# Reading a nanobody interface, one mutant at a time

The starting design is a nanobody modelled against a bacterial cytoplasmic protein. In its computed structure, it lies across a helix near the beginning of the target chain, with its three binding loops, CDR1 to CDR3, reaching the neighbouring strands and loops. All structures and binding outcomes here are computational predictions, not measured results.

Starting nanobody: EVQLVESGGGLVQPGGSLRLSCAASGFTLSSVIAIGWVRRAPGKGEELVARINPSIGLTSYADSVKGRFTISADISKNTAYLQMNSLRVEDTAVYYCARLDVPGFYGYDTFDYWGQGTLVTVSS

Target, possibly one domain of the full protein: MSRTLREQLAVQVVIKEIQEAYRQRKLIKTGDCIDDMLRDSLFEADVEKVILNATSIEKVMPATSSRASSPKNTHYVIPGESTKCIKIFCKVCSNYHPETGEFMMWRLTSFCISK

Predicted structure:
Amino acid sequence: MSRTLREQLAVQVVIKEIQEAYRQRKLIKTGDCIDDMLRDSLFEADVEKVILNATSIEKVMPATSSRASSPKNTHYVIPGESTKCIKIFCKVCSNYHPETGEFMMWRLTSFCISK
Amino acid sequence: EVQLVESGGGLVQPGGSLRLSCAASGFTLSSVIAIGWVRRAPGKGEELVARINPSIGLTSYADSVKGRFTISADISKNTAYLQMNSLRVEDTAVYYCARLDVPGFYGYDTFDYWGQGTLVTVSS
Repeated sequence: MSRTLREQLAVQVVIKEIQEAYRQRKLIKTGDCIDDMLRDSLFEADVEKVILNATSIEKVMPATSSRASSPKNTHYVIPGESTKCIKIFCKVCSNYHPETGEFMMWRLTSFCISK
Repeated sequence: EVQLVESGGGLVQPGGSLRLSCAASGFTLSSVIAIGWVRRAPGKGEELVARINPSIGLTSYADSVKGRFTISADISKNTAYLQMNSLRVEDTAVYYCARLDVPGFYGYDTFDYWGQGTLVTVSS
């Protein structure tokens, strides 16, 4: 299997994982995410639209610096639009235990109108 | 060294059942985003039939197998399973267990750890 095909498969796995986490109420919003949504008048219906309609990952950003978080933590930027068709910056993070390396949770870390 | 060893394939009649096992070594199932089963039928591409995040129990399935196949994991045995029920001729394929992590994805080395595969033949 070519590297490009394997990368496409990995992207599909991450998208499906995030979508299923959302459906099972296992996609946990951070305080920053909630603040973003309040500031921009975004609601749960907007999150649902962006997450469940996702077909790609625009950007992958590994953790750049953290005193207590795992170096495995990874940020995924998901392209999407609100229910009013406004472009949304949506960022989801995979969180791992810093000592054991075990996967812990998915977090929605940013959800705001794109500048 | 990371290894995945599949077992449980064989010949079965339509409507029958098989259980595939995937024994992992060199890493713990609790440390990955996904363990998946990918199948390749003759003359066809690869299809991700099922995946599981063993730590939090999230699963998903291809539409072609939904309701018939069940993926599971036993972290204490470091083993994933695929229960295949109501088998059809079109399920005939080589089934691969795969560690489908993303950390080597954009800007990291991609580690694609696949087993050697186990053949499932569904035939009258």

Numbering runs sequentially along each chain, not by an antibody scheme, and residues belong to the nanobody unless assigned to the target.

Ile33, Arg51, Asn53 and Leu58 surround Glu17 of the target helix. Ser30, Ser55 and Ile56 meet the target loop bearing Phe103, while CDR3 touches both the helix and the strands beside it. Each mutant is made from, and compared with, the best design so far, called the incumbent.

## Around target Glu17 and Phe103

The first mutant changes Ile33 to Trp and Asn53 to Leu. Both original residues touch target Glu17 and Phe103, with Ile33 also reaching target Trp106 and Asn53 hydrogen bonding to the glutamate. The model rates this mutant far less likely to bind and cannot place it reliably. Crowding by tryptophan or loss of the hydrogen bond could be responsible.

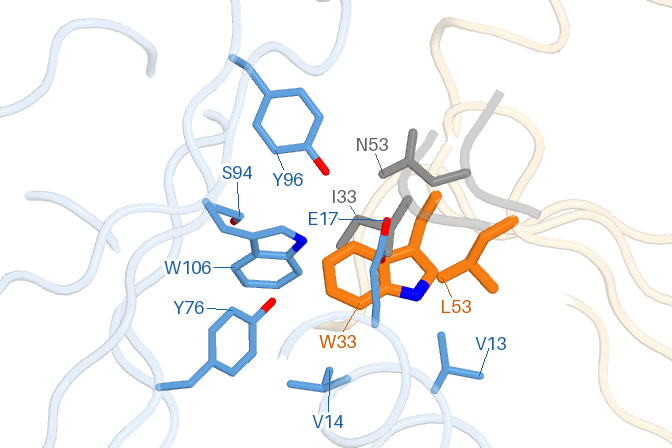
Ile33 to Trp and Asn53 to Leu near target Glu17 and Trp106, with old side chains gray, new ones orange and target residues blue. Only one of the repeated predictions is pictured each time, with dashes for its possible hydrogen bonds; only those that persist from model to model count as bonds in the text.

Next, Ser31 to Asn accompanies Asn53 to Ser. Ser31 bonds through its backbone to target Lys72, and Asn53 bonds to target Glu17. Binding is predicted to be far less likely, and no dependable pose emerges. Serine may be too short to replace the amide fully, though the two changes cannot be separated.

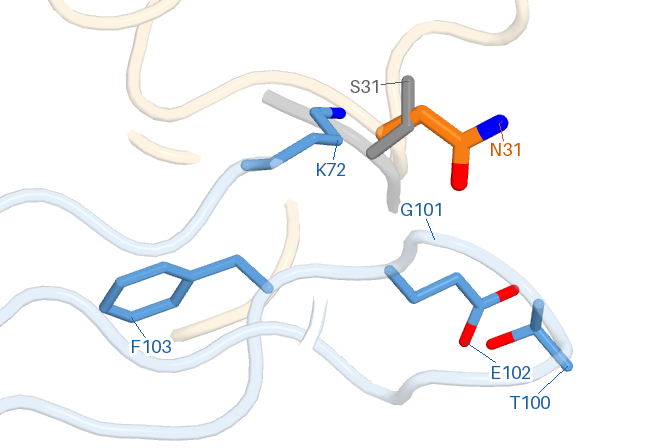
Ser31 to Asn beside target Lys72, Gly101 and Glu102.

Arg51 to Pro and Leu100 to Asp replace a salt bridge to target Glu17 and a nonpolar contact with target Val13. By the model, the pair is far less likely to bind. Its placement is uncertain, but proline cannot pair with a charge, and aspartate is probably a poor neighbour for valine.

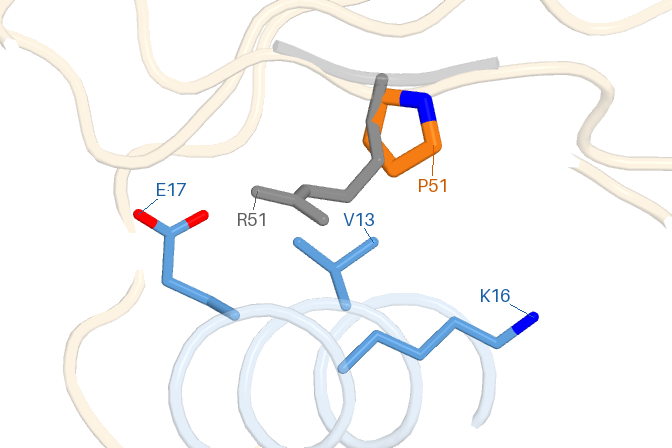
Arg51 to Pro, laid onto the incumbent's pose, near target Val13, Lys16 and Glu17.

Another mutant combines Arg51 to Lys, at that same salt bridge, with Ile56 to Trp. Ile56 rests on target Phe103 and makes a backbone hydrogen bond to target Lys26. The model finds binding less likely and offers no firm pose. Lysine keeps the charge, so its different geometry or the bulk of tryptophan may be at fault.

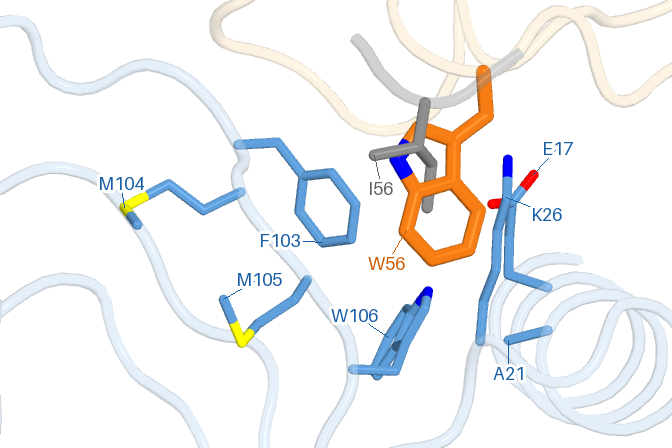
Ile56 to Trp near target Lys26, Phe103 and Trp106.

Asn53 to Glu and Ser55 to Ile alter two residues that touch target Phe103, the first also bonded to target Glu17. This mutant comes out far less likely to bind, with no settled position in the model. Repulsion between the two glutamates is a plausible cause, though isoleucine could also crowd the target loop.

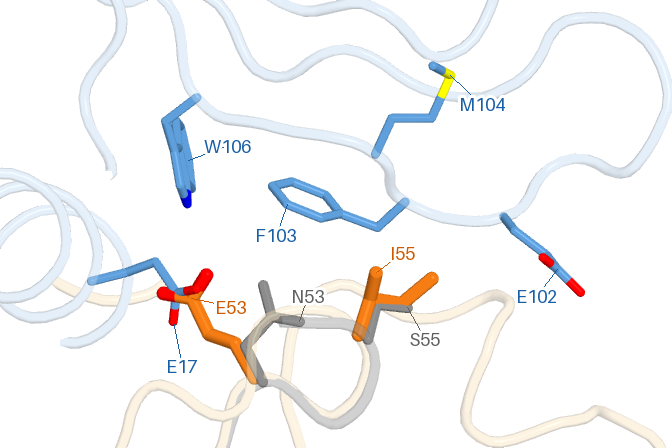
Asn53 to Glu and Ser55 to Ile, laid onto the incumbent's pose, near target Glu17 and Phe103.

Asn53 to Met, on its own, replaces the amide that contacts target Glu17 and Phe103. Predicted binding becomes far less likely, and the pose is unresolved. Here the loss traces to one position, probably because the longer methionine cannot donate a hydrogen bond to the carboxylate.

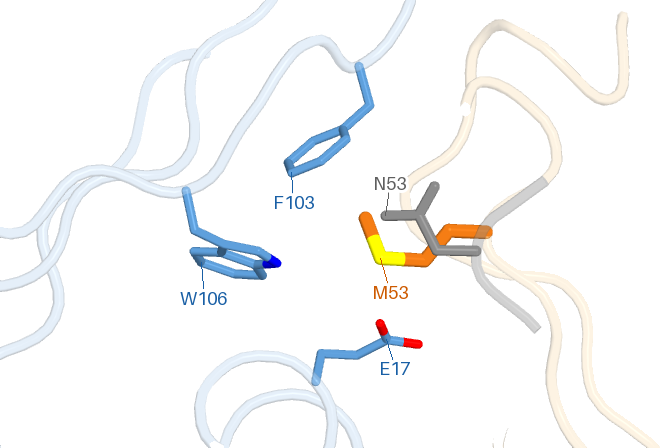
Asn53 to Met among target Glu17, Phe103 and Trp106.

Asn53 to His is paired with Leu100 to Met, changing contacts with target Glu17 and Val13 respectively. The model judges the result far less likely to bind and cannot settle on an arrangement. Histidine can donate a hydrogen bond, but its ring may not fit, and the methionine may contribute too. The starting design remains the incumbent.

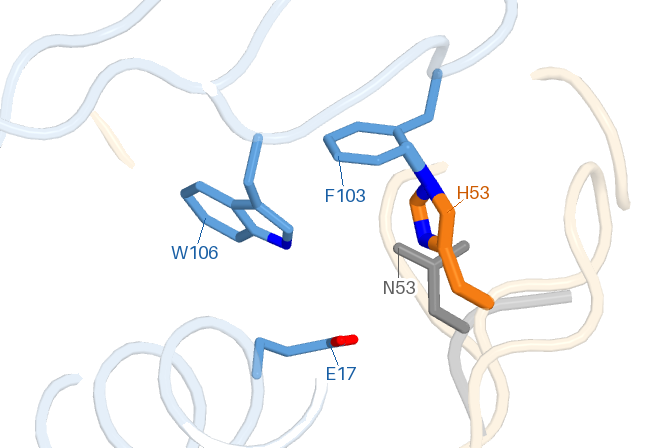
Asn53 to His beside target Glu17, Phe103 and Trp106.

## CDR3 and the target strands

Gly104 to Pro and Phe105 to Gly change adjacent loop positions. Gly104 has no lasting contact, while Phe105 leans on target Val60. The mutant is more likely to bind, by the model, and both changes are carried forward. Pro104 only grazes target Pro71, Gly105 just brushes target Pro62, and Tyr106 leaves target Val60. These contacts do not explain the gain, which may come from loop shape.

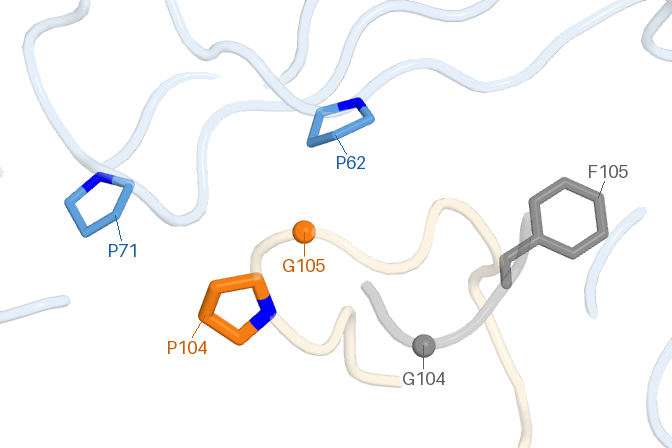
Gly104 to Pro and Phe105 to Gly near target Pro62 and Pro71, with the old binder laid onto the new pose.

Asp109 to Pro replaces a residue with no consistent target partner. The model makes this mutant far more likely to bind, and it becomes the incumbent. Pro109 sits against target Val14 and Tyr76. Elsewhere, Leu48 gains target Leu9 and Pro104 settles against target Pro71, while Glu46 loses target Leu5. Proline probably suits this largely nonpolar patch better than a charge does, and it may stiffen the loop.

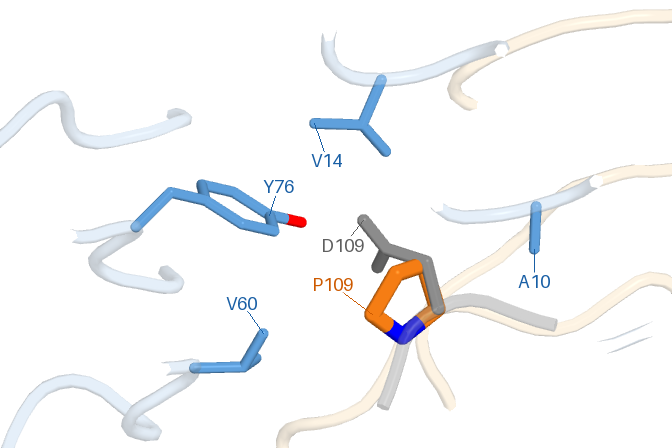
Asp109 to Pro near target Val14, Val60 and Tyr76.

## The middle of the helix and the patch beside it

Asn53 to Met is now made alongside the altered CDR3, with Asn53 still hydrogen bonded to target Glu17. Binding is again far less likely in the model, which yields no trustworthy pose. The CDR3 changes apparently cannot make up for losing this polar contact.

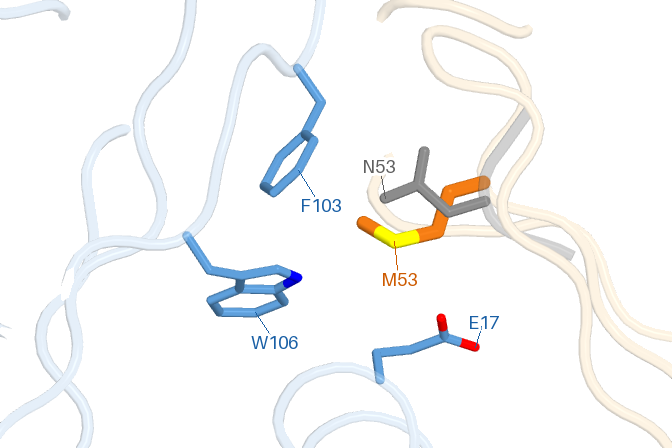
Asn53 to Met near target Glu17, Phe103 and Trp106.

Leu100 to Arg changes a side chain lying on target Ala10 and Val13. The mutant is predicted to be far less likely to bind. Arginine keeps only the valine contact, and although Ser60 gains target Glu20, packing is lost elsewhere, including that of Asn53 on target Glu17. A long, charged side chain on this nonpolar surface may shift the whole nanobody.

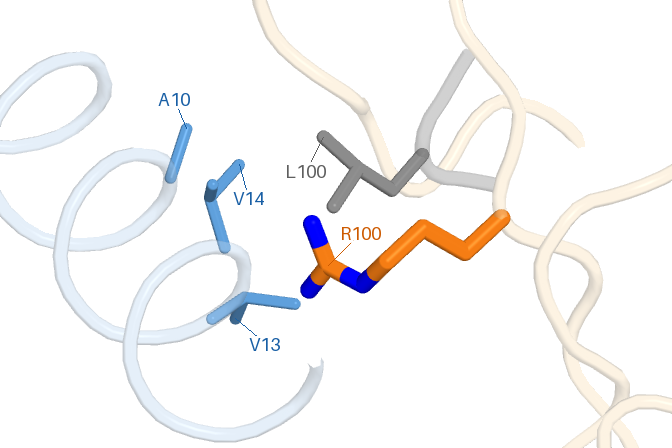
Leu100 to Arg beside target Ala10, Val13 and Val14.

Pro109 to Glu replaces the ring resting on target Val14 and Tyr76. By the model, binding becomes far less likely. Glutamate keeps both contacts and even adds a hydrogen bond to the tyrosine, so contacts alone are misleading. Both acids at this position fare much worse than proline, suggesting a cost for burying charge or loosening the backbone.

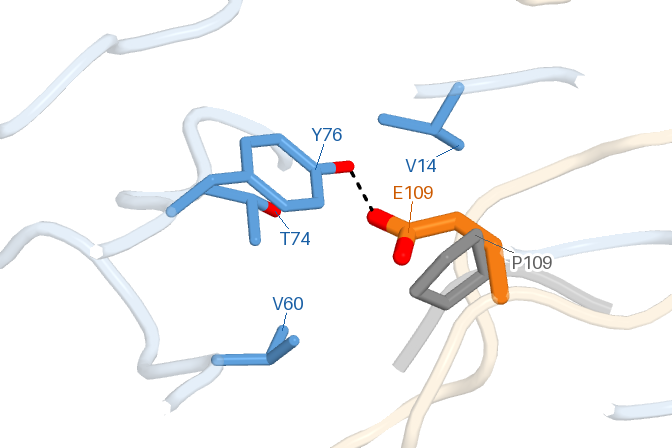
Pro109 to Glu near target Val14, Thr74 and Tyr76.

Tyr108 to Phe removes the hydroxyl from a ring touching target Val11 and Val60. The model considers the mutant about as likely to bind, so tyrosine stays. Phenylalanine additionally reaches target Ala10, Val14, Ile57 and Tyr76, while Leu48 and Pro104 lose contacts. The gains and losses may cancel.

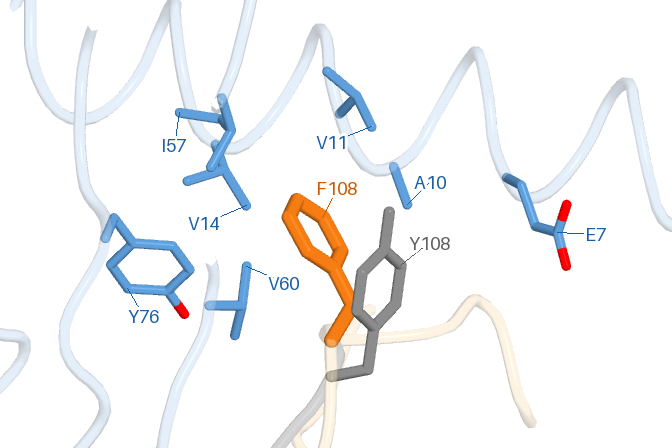
Tyr108 to Phe among target Val11, Val14, Ile57 and Val60.

## The two ends of the helix

Leu58 to Phe enlarges a residue that now touches target Glu20, Ala21 and Gln24. This mutant is more likely to bind in the model and takes over as incumbent. The ring keeps those partners and adds target Glu17 and Lys26, probably covering the nonpolar stems of the long side chains more fully. Among other shifts, Tyr106 gains a hydrogen bond to target Glu7, and Ile56 loses its bond to target Lys26.

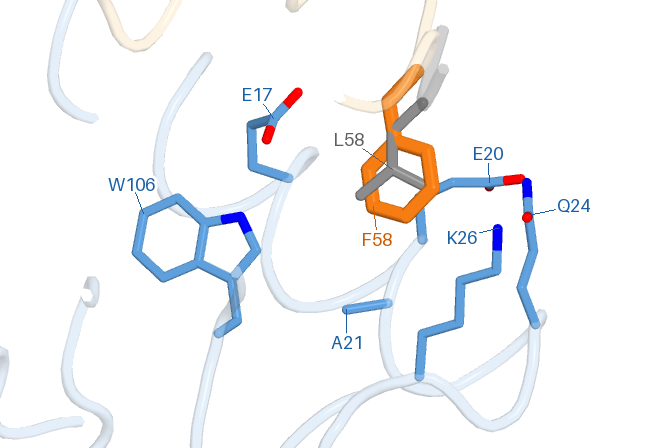
Leu58 to Phe near target Glu17, Glu20, Ala21, Gln24 and Lys26.

At the other end, Tyr106 to Phe comes with Tyr108 to Gly. Tyr106 hydrogen bonds to target Arg3 and Glu7, and Tyr108 lies against target Glu7, Val11 and Val60. The predicted likelihood of binding hardly moves, and the incumbent stands. Phe106 has no stable partner, Gly108 only skims target Val60, and Pro109 gains target Ala10. The tyrosines seem to matter less than their contacts suggest.

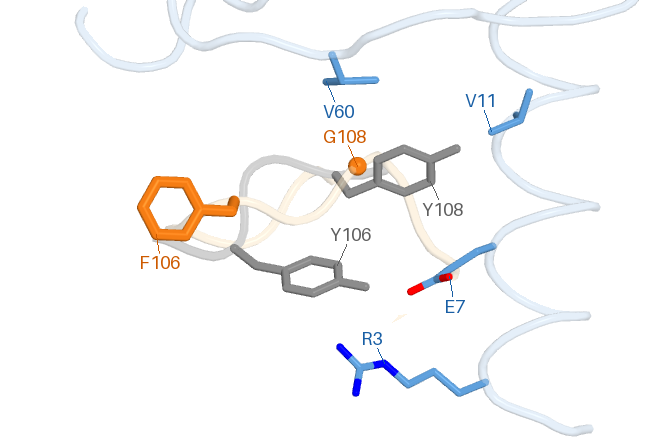
Tyr106 to Phe and Tyr108 to Gly near target Arg3, Glu7, Val11 and Val60.

Ser31 to Asn and Phe58 to Asn change the residue bonded to target Lys72 and the ring spanning target Glu17 to Lys26. The model rates the pair far less likely to bind. Asn31 keeps the backbone bond and adds contacts with target Gly101 and Glu102, whereas Asn58 only touches target Glu20 and bonds to target Gln24. Losing the ring's coverage is a plausible cause, though neither change is tested alone.

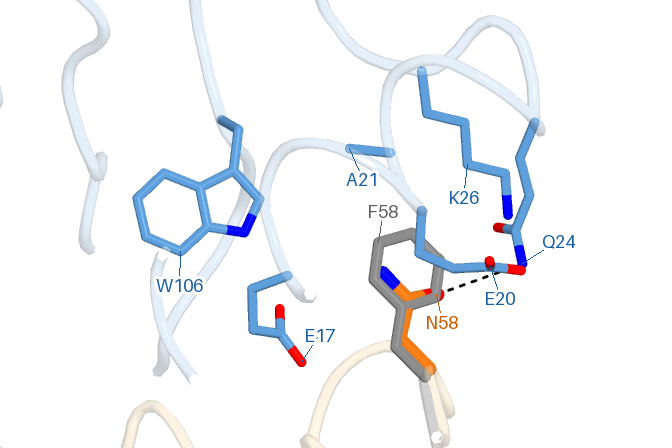
Phe58 to Asn beside target Glu20, Ala21 and Gln24.

## The helix face around target Val13 and Glu17

Asn53 to Ser, by itself, shortens a residue that both presses against target Glu17 and hydrogen bonds to it. Binding is less likely, by the model. Serine keeps the bond but not the packing, and Ile33 and Ser55 no longer pack against target Phe103. Asparagine's size therefore seems to matter along with its polarity.

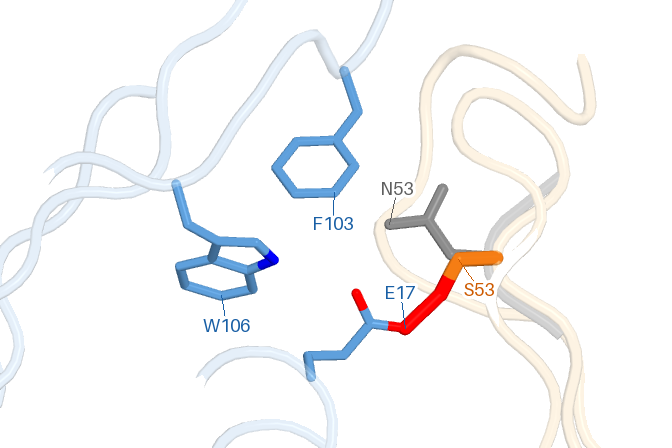
Asn53 to Ser near target Glu17, Phe103 and Trp106.

Leu100 to Val trims the side chain on target Ala10 and Val13. The model finds it about equally likely to bind, and leucine is retained. Valine holds both contacts, although Ile33 loses target Phe103 and Asp101 loses a salt bridge to target Lys72. A smaller aliphatic group appears sufficient here.

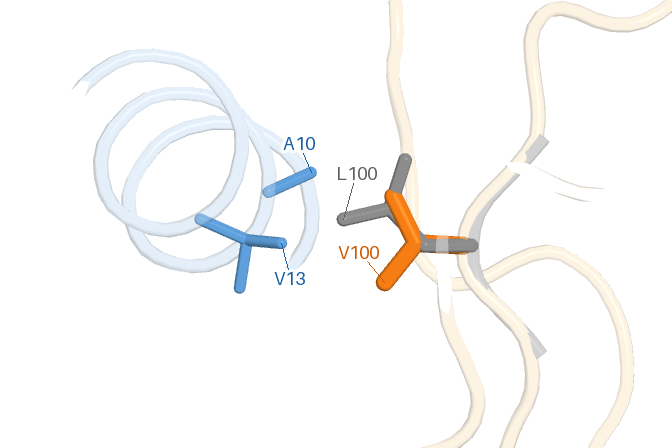
Leu100 to Val beside target Ala10 and Val13.

Ile33 to Asn and Phe58 to Lys replace two nonpolar neighbours of target Glu17. Ile33 also touches target Phe103, and Phe58 covers the end of the helix. The mutant is computed to be far less likely to bind and has no reliable pose. Either polar replacement could undo the packing around the glutamate.

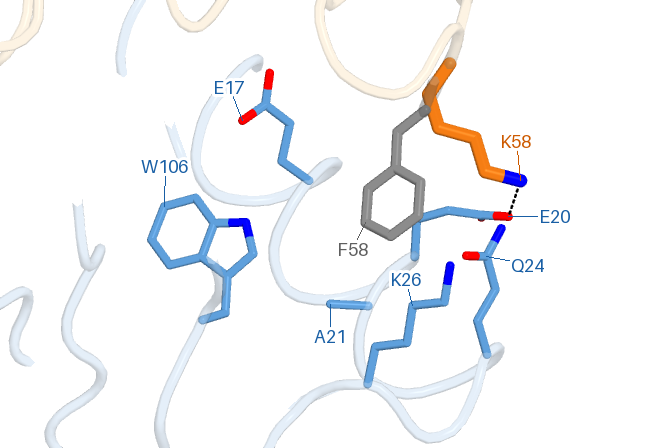
Phe58 to Lys near target Glu17, Glu20, Gln24 and Lys26.

## The whole interface

The best design overall carries Leu58 to Phe, Gly104 to Pro, Phe105 to Gly and Asp109 to Pro. By the model, it is far more likely to bind than the start, and its interface is predicted with confidence.

Final nanobody: EVQLVESGGGLVQPGGSLRLSCAASGFTLSSVIAIGWVRRAPGKGEELVARINPSIGFTSYADSVKGRFTISADISKNTAYLQMNSLRVEDTAVYYCARLDVPPGYGYPTFDYWGQGTLVTVSS

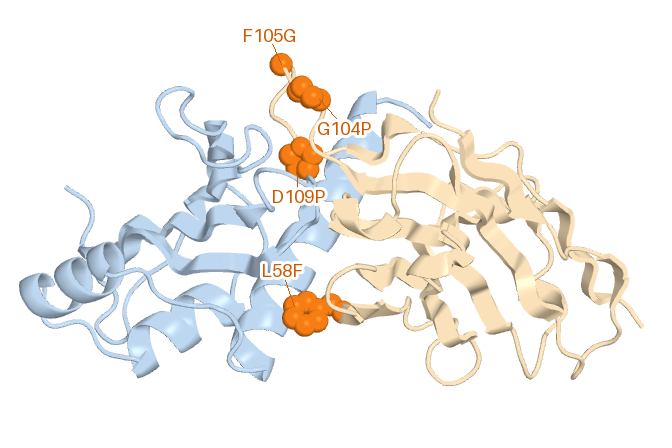
The final complex, with the target pale blue, the nanobody pale orange and side chains that differ from the start as orange spheres.

The predictions favor a closely fitted polar centre at target Glu17, with Asn53 supplying a hydrogen bond and Arg51 a salt bridge. Around it they favor nonpolar packing: Ile33 toward target Phe103, an aromatic ring at position 58, leucine or valine at 100, and proline at 109 against target Val14 and Tyr76. The evidence for Ile33 and Arg51 is weaker, since each changes only alongside another residue. Pro104 and Gly105 are favored as a pair, while positions 106 and 108 tolerate the replacements tried.

The predictions argue against replacing Asn53, placing a charge at position 100 or an acid at 109, and trading the nonpolar side chains around target Glu17 for polar ones.